The target was a DUF1499 domain-containing protein from Chloroflexales, a group of bacteria; the sequence may cover one domain of it. DUF means a domain of unknown function.

Target sequence: MVGAPEGLGVRDGHLAPCPASPNCVSTQADQADREHAMTPIAYGGPAASAIASIAELVAAEPRTEIVTAEGPYLHAVFRSPTMGYPDDVEFYVDEAAGLIHFRSASRLGESDLGVNRRRMQGLIAALEAVLK

The site combined a helical face, lined by Ala48, Ile51, Ala52, Ala55, Glu56, Ala59 and Ala60, with strand residues Thr64, Glu65, Ile66, Ala69 and Glu70, plus Gly71 and Thr82 in loops. Much of it was small and greasy, with acidic Glu56 on the helical side and Glu70 on the strand side.

The binder was a nanobody, numbered straight along its chain.

Starting sequence: QVQLVETGGGLVQAGGSLRLSCVASGGTFSIRLMGWFRQAPGKERDFVAGIRWSGGSTYYQDSVKGRFTISRDNAKNTVYLQMNSLKPEDTAVYYCKALLELDGPVFRIIDVWGRGTLVTVSS

Backbone model:
Amino acid sequence: MVGAPEGLGVRDGHLAPCPASPNCVSTQADQADREHAMTPIAYGGPAASAIASIAELVAAEPRTEIVTAEGPYLHAVFRSPTMGYPDDVEFYVDEAAGLIHFRSASRLGESDLGVNRRRMQGLIAALEAVLK
Amino acid sequence: QVQLVETGGGLVQAGGSLRLSCVASGGTFSIRLMGWFRQAPGKERDFVAGIRWSGGSTYYQDSVKGRFTISRDNAKNTVYLQMNSLKPEDTAVYYCKALLELDGPVFRIIDVWGRGTLVTVSS
Repeated sequence: MVGAPEGLGVRDGHLAPCPASPNCVSTQADQADREHAMTPIAYGGPAASAIASIAELVAAEPRTEIVTAEGPYLHAVFRSPTMGYPDDVEFYVDEAAGLIHFRSASRLGESDLGVNRRRMQGLIAALEAVLK
Repeated sequence: QVQLVETGGGLVQAGGSLRLSCVASGGTFSIRLMGWFRQAPGKERDFVAGIRWSGGSTYYQDSVKGRFTISRDNAKNTVYLQMNSLKPEDTAVYYCKALLELDGPVFRIIDVWGRGTLVTVSS
């Protein structure tokens, strides 16, 4: 199995940057970088509450594993059906800014055929329904 | 430290019923979510049913809706899976999974798996 890339986690309020390959989306990518950028989630509550809600949504999905869920940060692995290709999904709650940041990136390949973006669009919809 | 122990598996004829139980113990924690997955021979582990501890809302895989019921006993840290109208394709090792919030100075959540219990449905 392909292991997690180096550099995951939060450093000085930032998740890892996306690589050049299009199989990554990030709320902290330059918004002009349409390949990688997504909009962060507005959220004015406590980080612990958001991370708990995220953890529950992730844990209810098939083929997921929570690697870390500590403080304002969560890292989970999502695996594709059948082949089990791993994607790293990370969340970071910036309470001061009132934002939830995320990054979703495939460990393998160059193109993900929009899988990472589609996943995050679905999770955003579910989170906004729960966090209101 | 924390462990999940499943019981209730066994051999049953098609059309029959079984009730699985899973107890979370060992350590200090709050349960946020518990659920069941299953793994048939040669297949990936697949979601079956889940229940949120707060409020008791339930979720089911489409293939088991109407036949399986998940429930909980908060006082015993136990989740149940009532399996009715069993079919041979339900044959699998059934695993309990829990999402737990651990007591401690830093907010922390983990997911934990049980060792599994075998359910065999004969035709």

The structures and the binding outcomes in this account were all computed, not measured. In the starting model, binder Arg32 and Arg52 formed salt bridges with target Glu56. Leu33 and Leu99 lay against the helical alanines. The CDR3 residues Val106, Phe107, Ile109 and Asp111 met the strands and Gly71, with Phe107 and Ile109 also reaching the helices. Framework Glu44 hydrogen-bonded to the backbone of target Thr82.

The first variant carried Phe107Pro, in CDR3. Phe107 had rested on target Ala48, Ile51 and Ala52, and its backbone had hydrogen-bonded with the backbone of Gly71. The calculation disfavored the swap, so the parent sequence stayed. Pro107 made only faint contact with Ala48, Ala69, Glu70 and Gly71. The likely reason was the loss of a large aromatic side chain from a greasy patch, along with the backbone hydrogen bond.

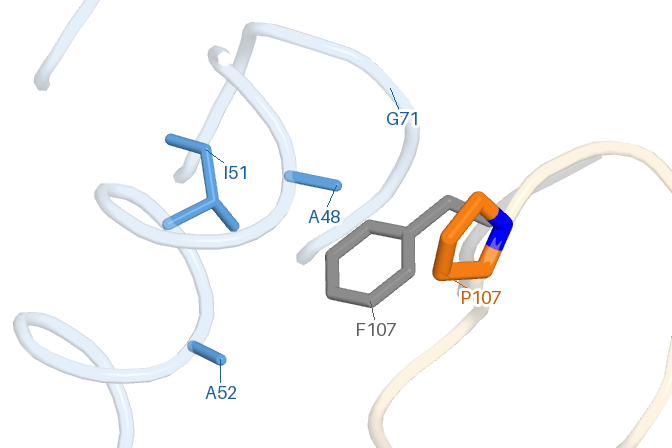
Phe107Pro in close-up, with the old side chain in gray, the new one in orange and target residues Ala48, Ile51, Ala52 and Gly71 in blue. Only one of the repeated predictions is pictured each time, with dashes for its possible hydrogen bonds; the discussion ignores those that don't recur across predictions.

Next came Ile109Lys, also in CDR3. Ile109 had nestled against target Ala52 and Ala55, while its backbone paired with that of Ala69. This variant brought a large predicted loss, and the parent sequence was kept. The model gave no trustworthy placement for Lys109, so its contacts could not be read. A charged side chain probably suited these nonpolar surroundings poorly.

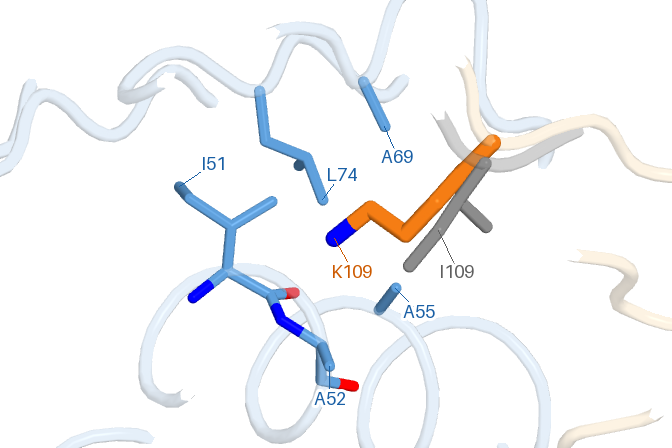
Ile109Lys, laid onto the earlier design's pose, with target residues Ile51, Ala52, Ala55, Ala69 and Leu74.

The third variant paired Leu99Phe with Arg108Leu, both in CDR3. Leu99 had packed against target Ala55, Glu56 and Ala59; Arg108 had only brushed Ala69 and Glu70. Together they were strongly disfavored by the calculation, and neither was carried forward. With no reliable pose for either new residue, the blame could not be divided. Phenylalanine's extra bulk at 99 may have been hard to fit.

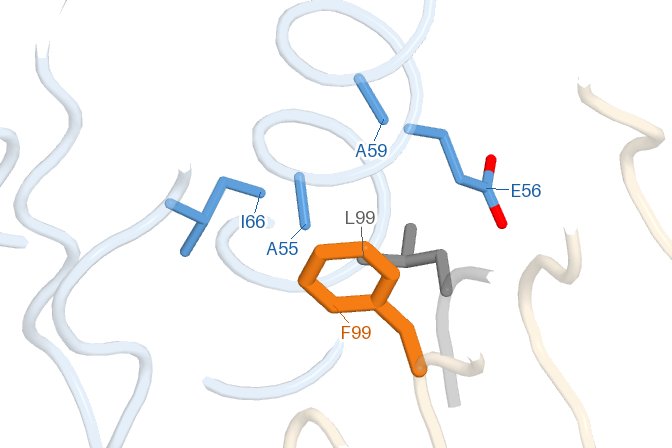
Leu99Phe beside target residues Ala55, Glu56, Ala59 and Ile66.

Then two loops changed at once: Arg52Tyr in CDR2 and Ile109Leu in CDR3. Arg52 had held its salt bridge with target Glu56, and Ile109 had kept the contacts already described. Here the calculation predicted a gain, and the variant became the new parent sequence. Tyr52 still lay against Glu56, without the salt bridge. Leu109 reached Ile51, Ala52 and Ala69 and kept the backbone pairing with Ala69. Leucine's nonpolar character probably fitted those neighbors, though the pair was never split.

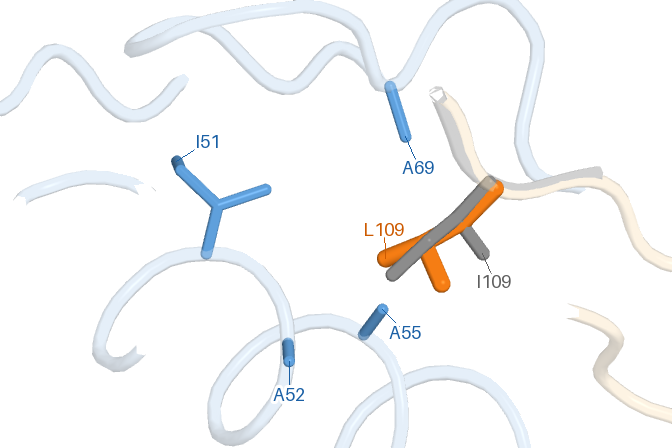
Ile109Leu with target residues Ile51, Ala52, Ala55 and Ala69.

The same two positions changed again, with Tyr52Ser and Leu109Phe. Tyr52 had been touching target Glu56, and Leu109 had been packed among Ile51, Ala52 and Ala69. A large predicted loss followed, and the parent sequence stood. Neither new side chain could be placed with confidence. Serine offered less surface and phenylalanine more bulk, so either or both may have hurt.

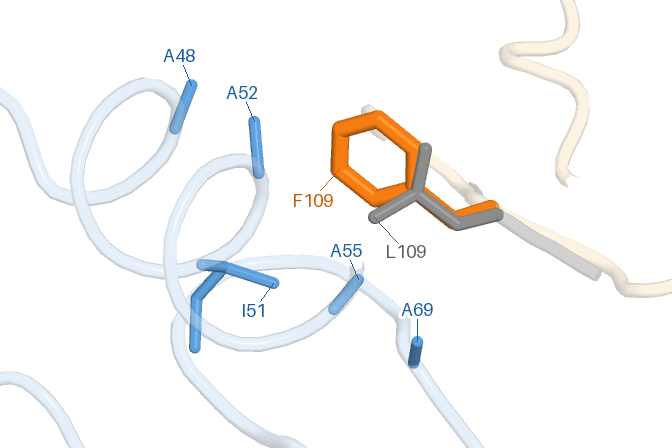
Leu109Phe with target residues Ala48, Ile51, Ala52, Ala55 and Ala69.

Phe107Pro was then tried on this newer parent sequence, where Phe107 still covered target Ala48, Ile51 and Ala52 and paired with the Gly71 backbone. It was disfavored here too, and was not kept. Pro107 now grazed only Ala69, Glu70 and Gly71. Leu109 picked up contact with Ala55, but that probably did not make up for the lost aromatic packing and backbone bond.

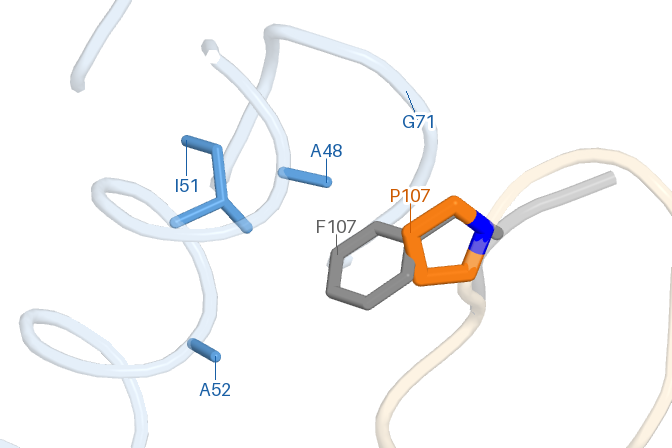
Phe107Pro on the newer parent sequence, with target residues Ala48, Ile51, Ala52 and Gly71.

The next variant joined Arg32Tyr in CDR1 to Tyr52Phe in CDR2. Arg32 had both packed on target Glu56 and formed a salt bridge with it; Tyr52 had lain against the same residue. The pair was heavily disfavored by the calculation, leaving the parent sequence unchanged. No dependable pose emerged for either residue. Both swaps removed polar character near an acidic residue, which may have been costly, but their shares remained unknown.

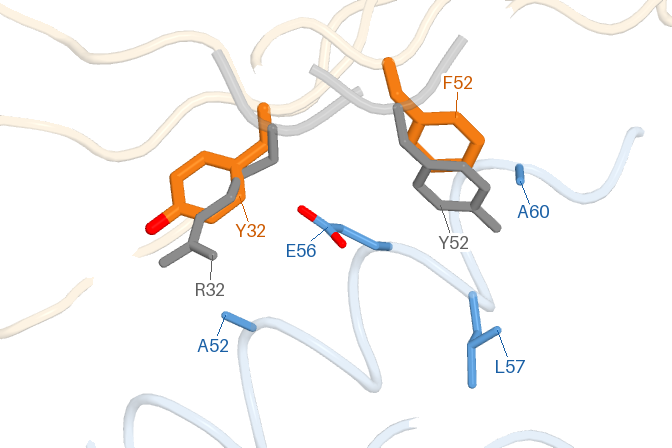
Arg32Tyr and Tyr52Phe near target residues Ala52, Glu56, Leu57 and Ala60.

The following variant combined Leu33Tyr in CDR1 with Tyr52Met in CDR2. Leu33 had touched target Glu56, Ala59 and Ala60, and Tyr52 had touched Glu56. The result was a predicted loss, and both swaps were dropped. Tyr33 still met Ala59 and Ala60, and Met52 still met Glu56. The one contact missing, between residue 33 and Glu56, hardly explained the outcome.

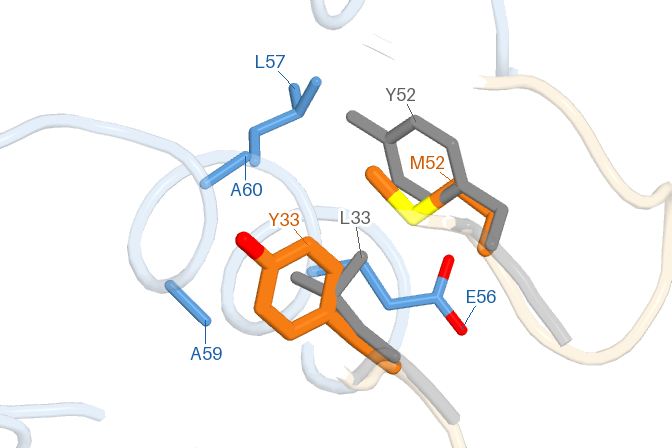
Leu33Tyr and Tyr52Met with target residues Glu56, Leu57, Ala59 and Ala60.

Tyr59His in CDR2 was next, together with Leu109Trp in CDR3. Tyr59 had packed on target Ala60, while Leu109 had sat against Ile51, Ala52 and Ala69. Predicted binding fell sharply, so the parent sequence remained in place. The model settled on no credible position for His59 or Trp109. Tryptophan's size may have been too much for the space leucine had filled, though histidine's part was not isolated.

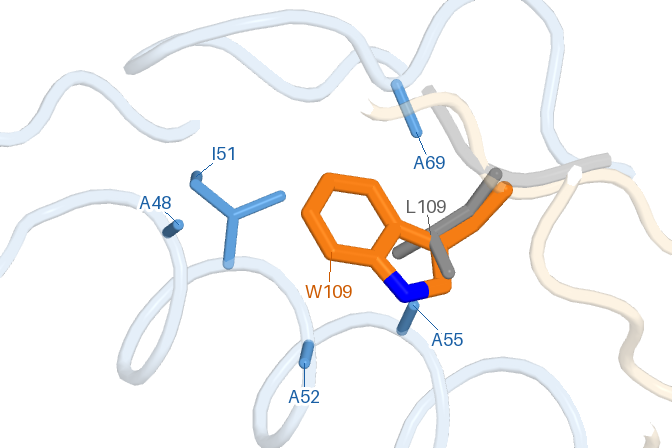
Leu109Trp with target residues Ala48, Ile51, Ala52, Ala55 and Ala69.

A single swap, Asp111Glu, came at the far end of CDR3. The side chain of Asp111 had hydrogen-bonded to the backbone of target Ile66 and packed on that residue. The calculation favored glutamate, and it joined the parent sequence. Glu111 made the same listed contacts: the hydrogen bond and the packing both survived. The contacts therefore did not show where the gain came from, only that a longer acid was accommodated there.

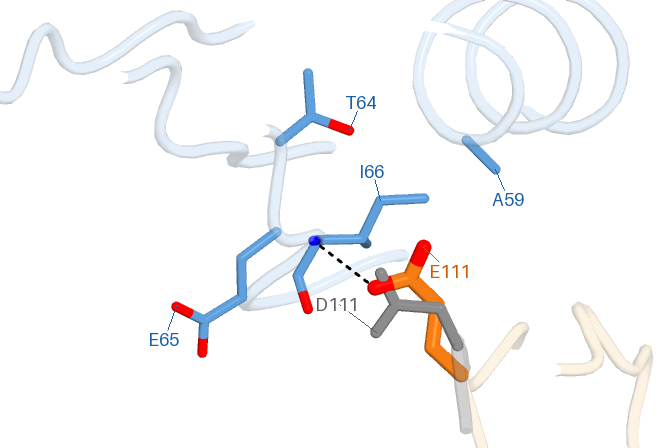
Asp111Glu with target residues Ala59, Thr64, Glu65 and Ile66.

Arg32Tyr returned, this time with Leu102Ile in CDR3. Arg32 still held target Glu56 by packing and a salt bridge; Leu102 had no steady contact with the target. The calculation disfavored the pair, and the parent sequence carried on. Tyr32 packed on Ala52 and Glu56, but the salt bridge was gone, and Leu109 lost its touch on Ile51. Losing the charge pairing was a plausible cause, with Leu102Ile not ruled out.

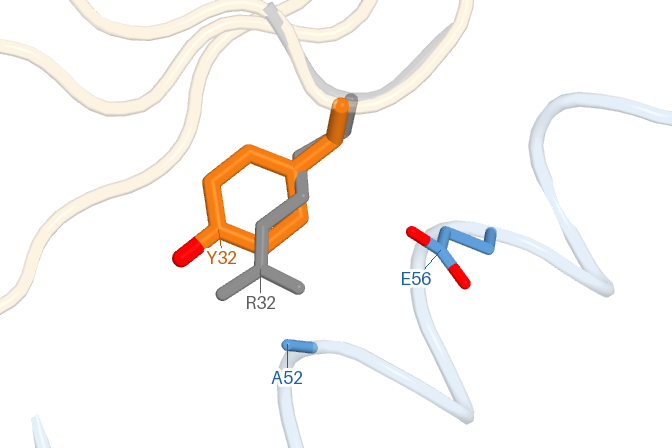
Arg32Tyr with target residues Ala52 and Glu56.

Two side chains were then cut back, by Leu33Ala and Phe107Gly. Leu33 by now made only light contact with target Glu56 and Ala60. Phe107 covered Ala48, Ile51, Ala52 and Gly71, with its backbone bond to Gly71. This brought a large predicted loss, and neither swap was retained. Neither residue had a pose worth reading. Losing so much nonpolar surface probably weakened the modelled interface.

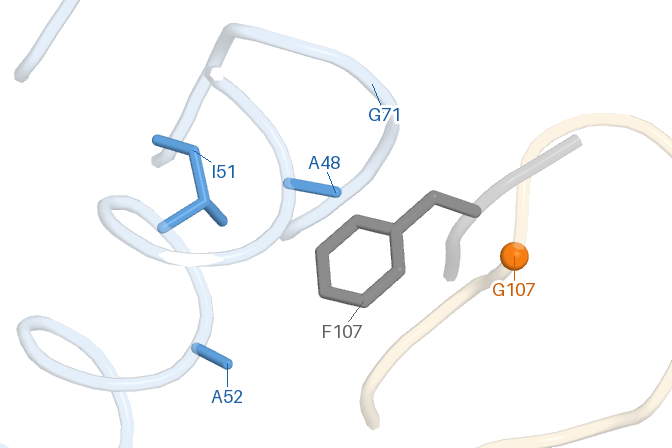
Phe107Gly with target residues Ala48, Ile51, Ala52 and Gly71.

Lys97Arg and Arg108Trp followed, both in CDR3. Lys97 had lightly touched target Ala59, and Arg108 had skimmed Ala69 and Glu70. The variant was strongly disfavored, and the parent sequence held. No confident placement was available for either residue. Lys97Arg preserved the positive charge, while Arg108Trp replaced a charge with a bulky aromatic, perhaps the more disruptive change; the calculation did not separate them.

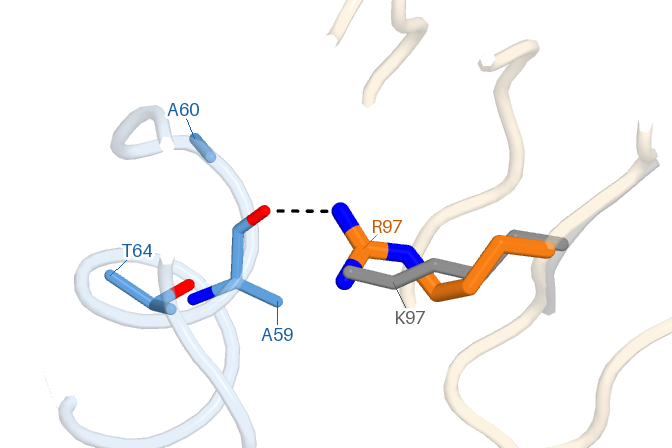
Lys97Arg with target residues Ala59, Ala60 and Thr64.

The next variant combined Tyr59Met in CDR2 with Glu111Ile in CDR3. Tyr59 had packed on target Ala60; Glu111 had packed on Ile66 and hydrogen-bonded to its backbone. A steep predicted loss followed, and both were set aside. Met59 still packed on Ala60, and Ile111 still packed on Ile66, but isoleucine's side chain could not form the hydrogen bond. That loss was the likeliest reason visible in the contacts.

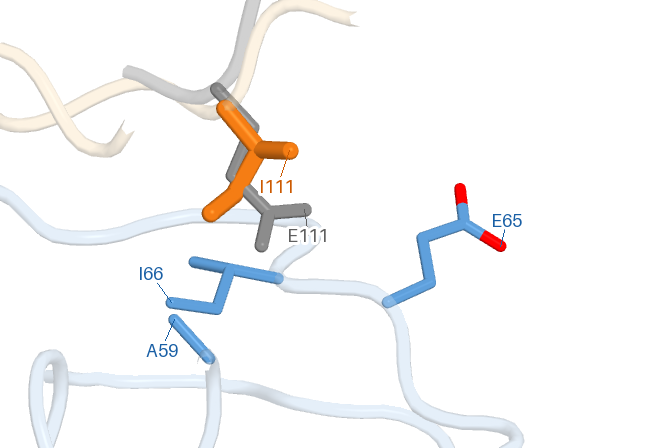
Glu111Ile with target residues Ala59, Glu65 and Ile66.

Another pair was Arg32His in CDR1 and Phe107Leu in CDR3. Arg32 had its salt bridge and packing with target Glu56; Phe107 had its broad contact with Ala48, Ile51, Ala52 and Gly71, plus the backbone bond. The calculation favored the pair, which became the parent sequence. His32 packed on and hydrogen-bonded to Glu56. Leu107 kept Ala48, Ile51 and the Gly71 backbone bond. Leu109 gained Ala55 but lost Ile51 and Ala52, and Val106 lost Glu70. With contacts both won and lost, the source of the gain stayed unclear.

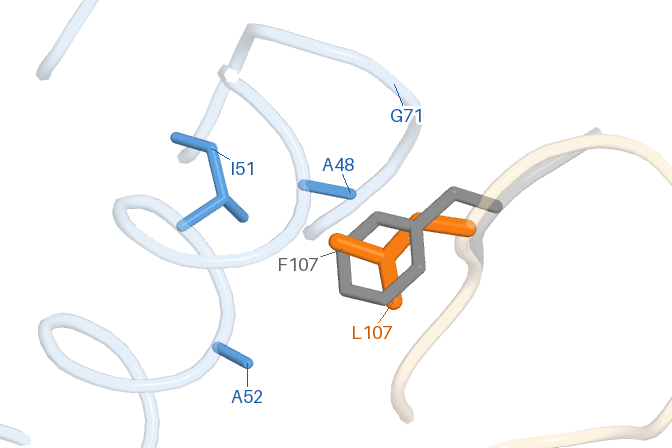
Phe107Leu with target residues Ala48, Ile51, Ala52 and Gly71.

That last variant was the best overall, with a large predicted gain over the start. It carried Arg32His, Arg52Tyr, Phe107Leu, Ile109Leu and Asp111Glu.

Final sequence: QVQLVETGGGLVQAGGSLRLSCVASGGTFSIHLMGWFRQAPGKERDFVAGIYWSGGSTYYQDSVKGRFTISRDNAKNTVYLQMNSLKPEDTAVYYCKALLELDGPVLRLIEVWGRGTLVTVSS

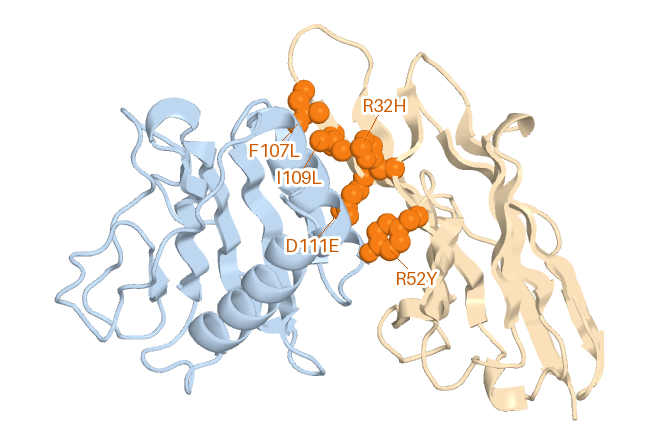
The whole final complex, with the target in pale blue, the binder in pale orange and the side chains that differ from the start as orange spheres.

So what did this target want, as far as the predictions went? CDR3 carried most of the interface. At 107 they favored a sizeable nonpolar side chain, phenylalanine or leucine, with the backbone bond to target Gly71 intact; proline lost out twice, and glycine failed alongside another swap. At 109 leucine, which arrived in a favored pair, sat against target Ala55 and Ala69 in the final model; lysine alone was strongly disfavored, and the large aromatics fell only in pairs. At 111 they favored an acid able to hydrogen-bond to the Ile66 backbone, glutamate ahead of aspartate. Leu99, set against Ala55, Glu56 and Ala59, was best left alone, though its one swap came with another.

Around target Glu56, residue 32 appeared to need a partner for the acid, arginine or histidine; tyrosine lost there twice, each time in company. Tyr52 belonged to a favored pair, yet it was not among the final model's confident contacts, so its value was less certain. Leu33 and Tyr59 both packed on Ala60, and the variants that altered them all lost ground, again always in pairs. The predictions favored keeping nonpolar side chains of moderate size over the alanines and polar groups for Glu56 and the Ile66 backbone, while avoiding a charge at 109 or a cut-back side chain at 107.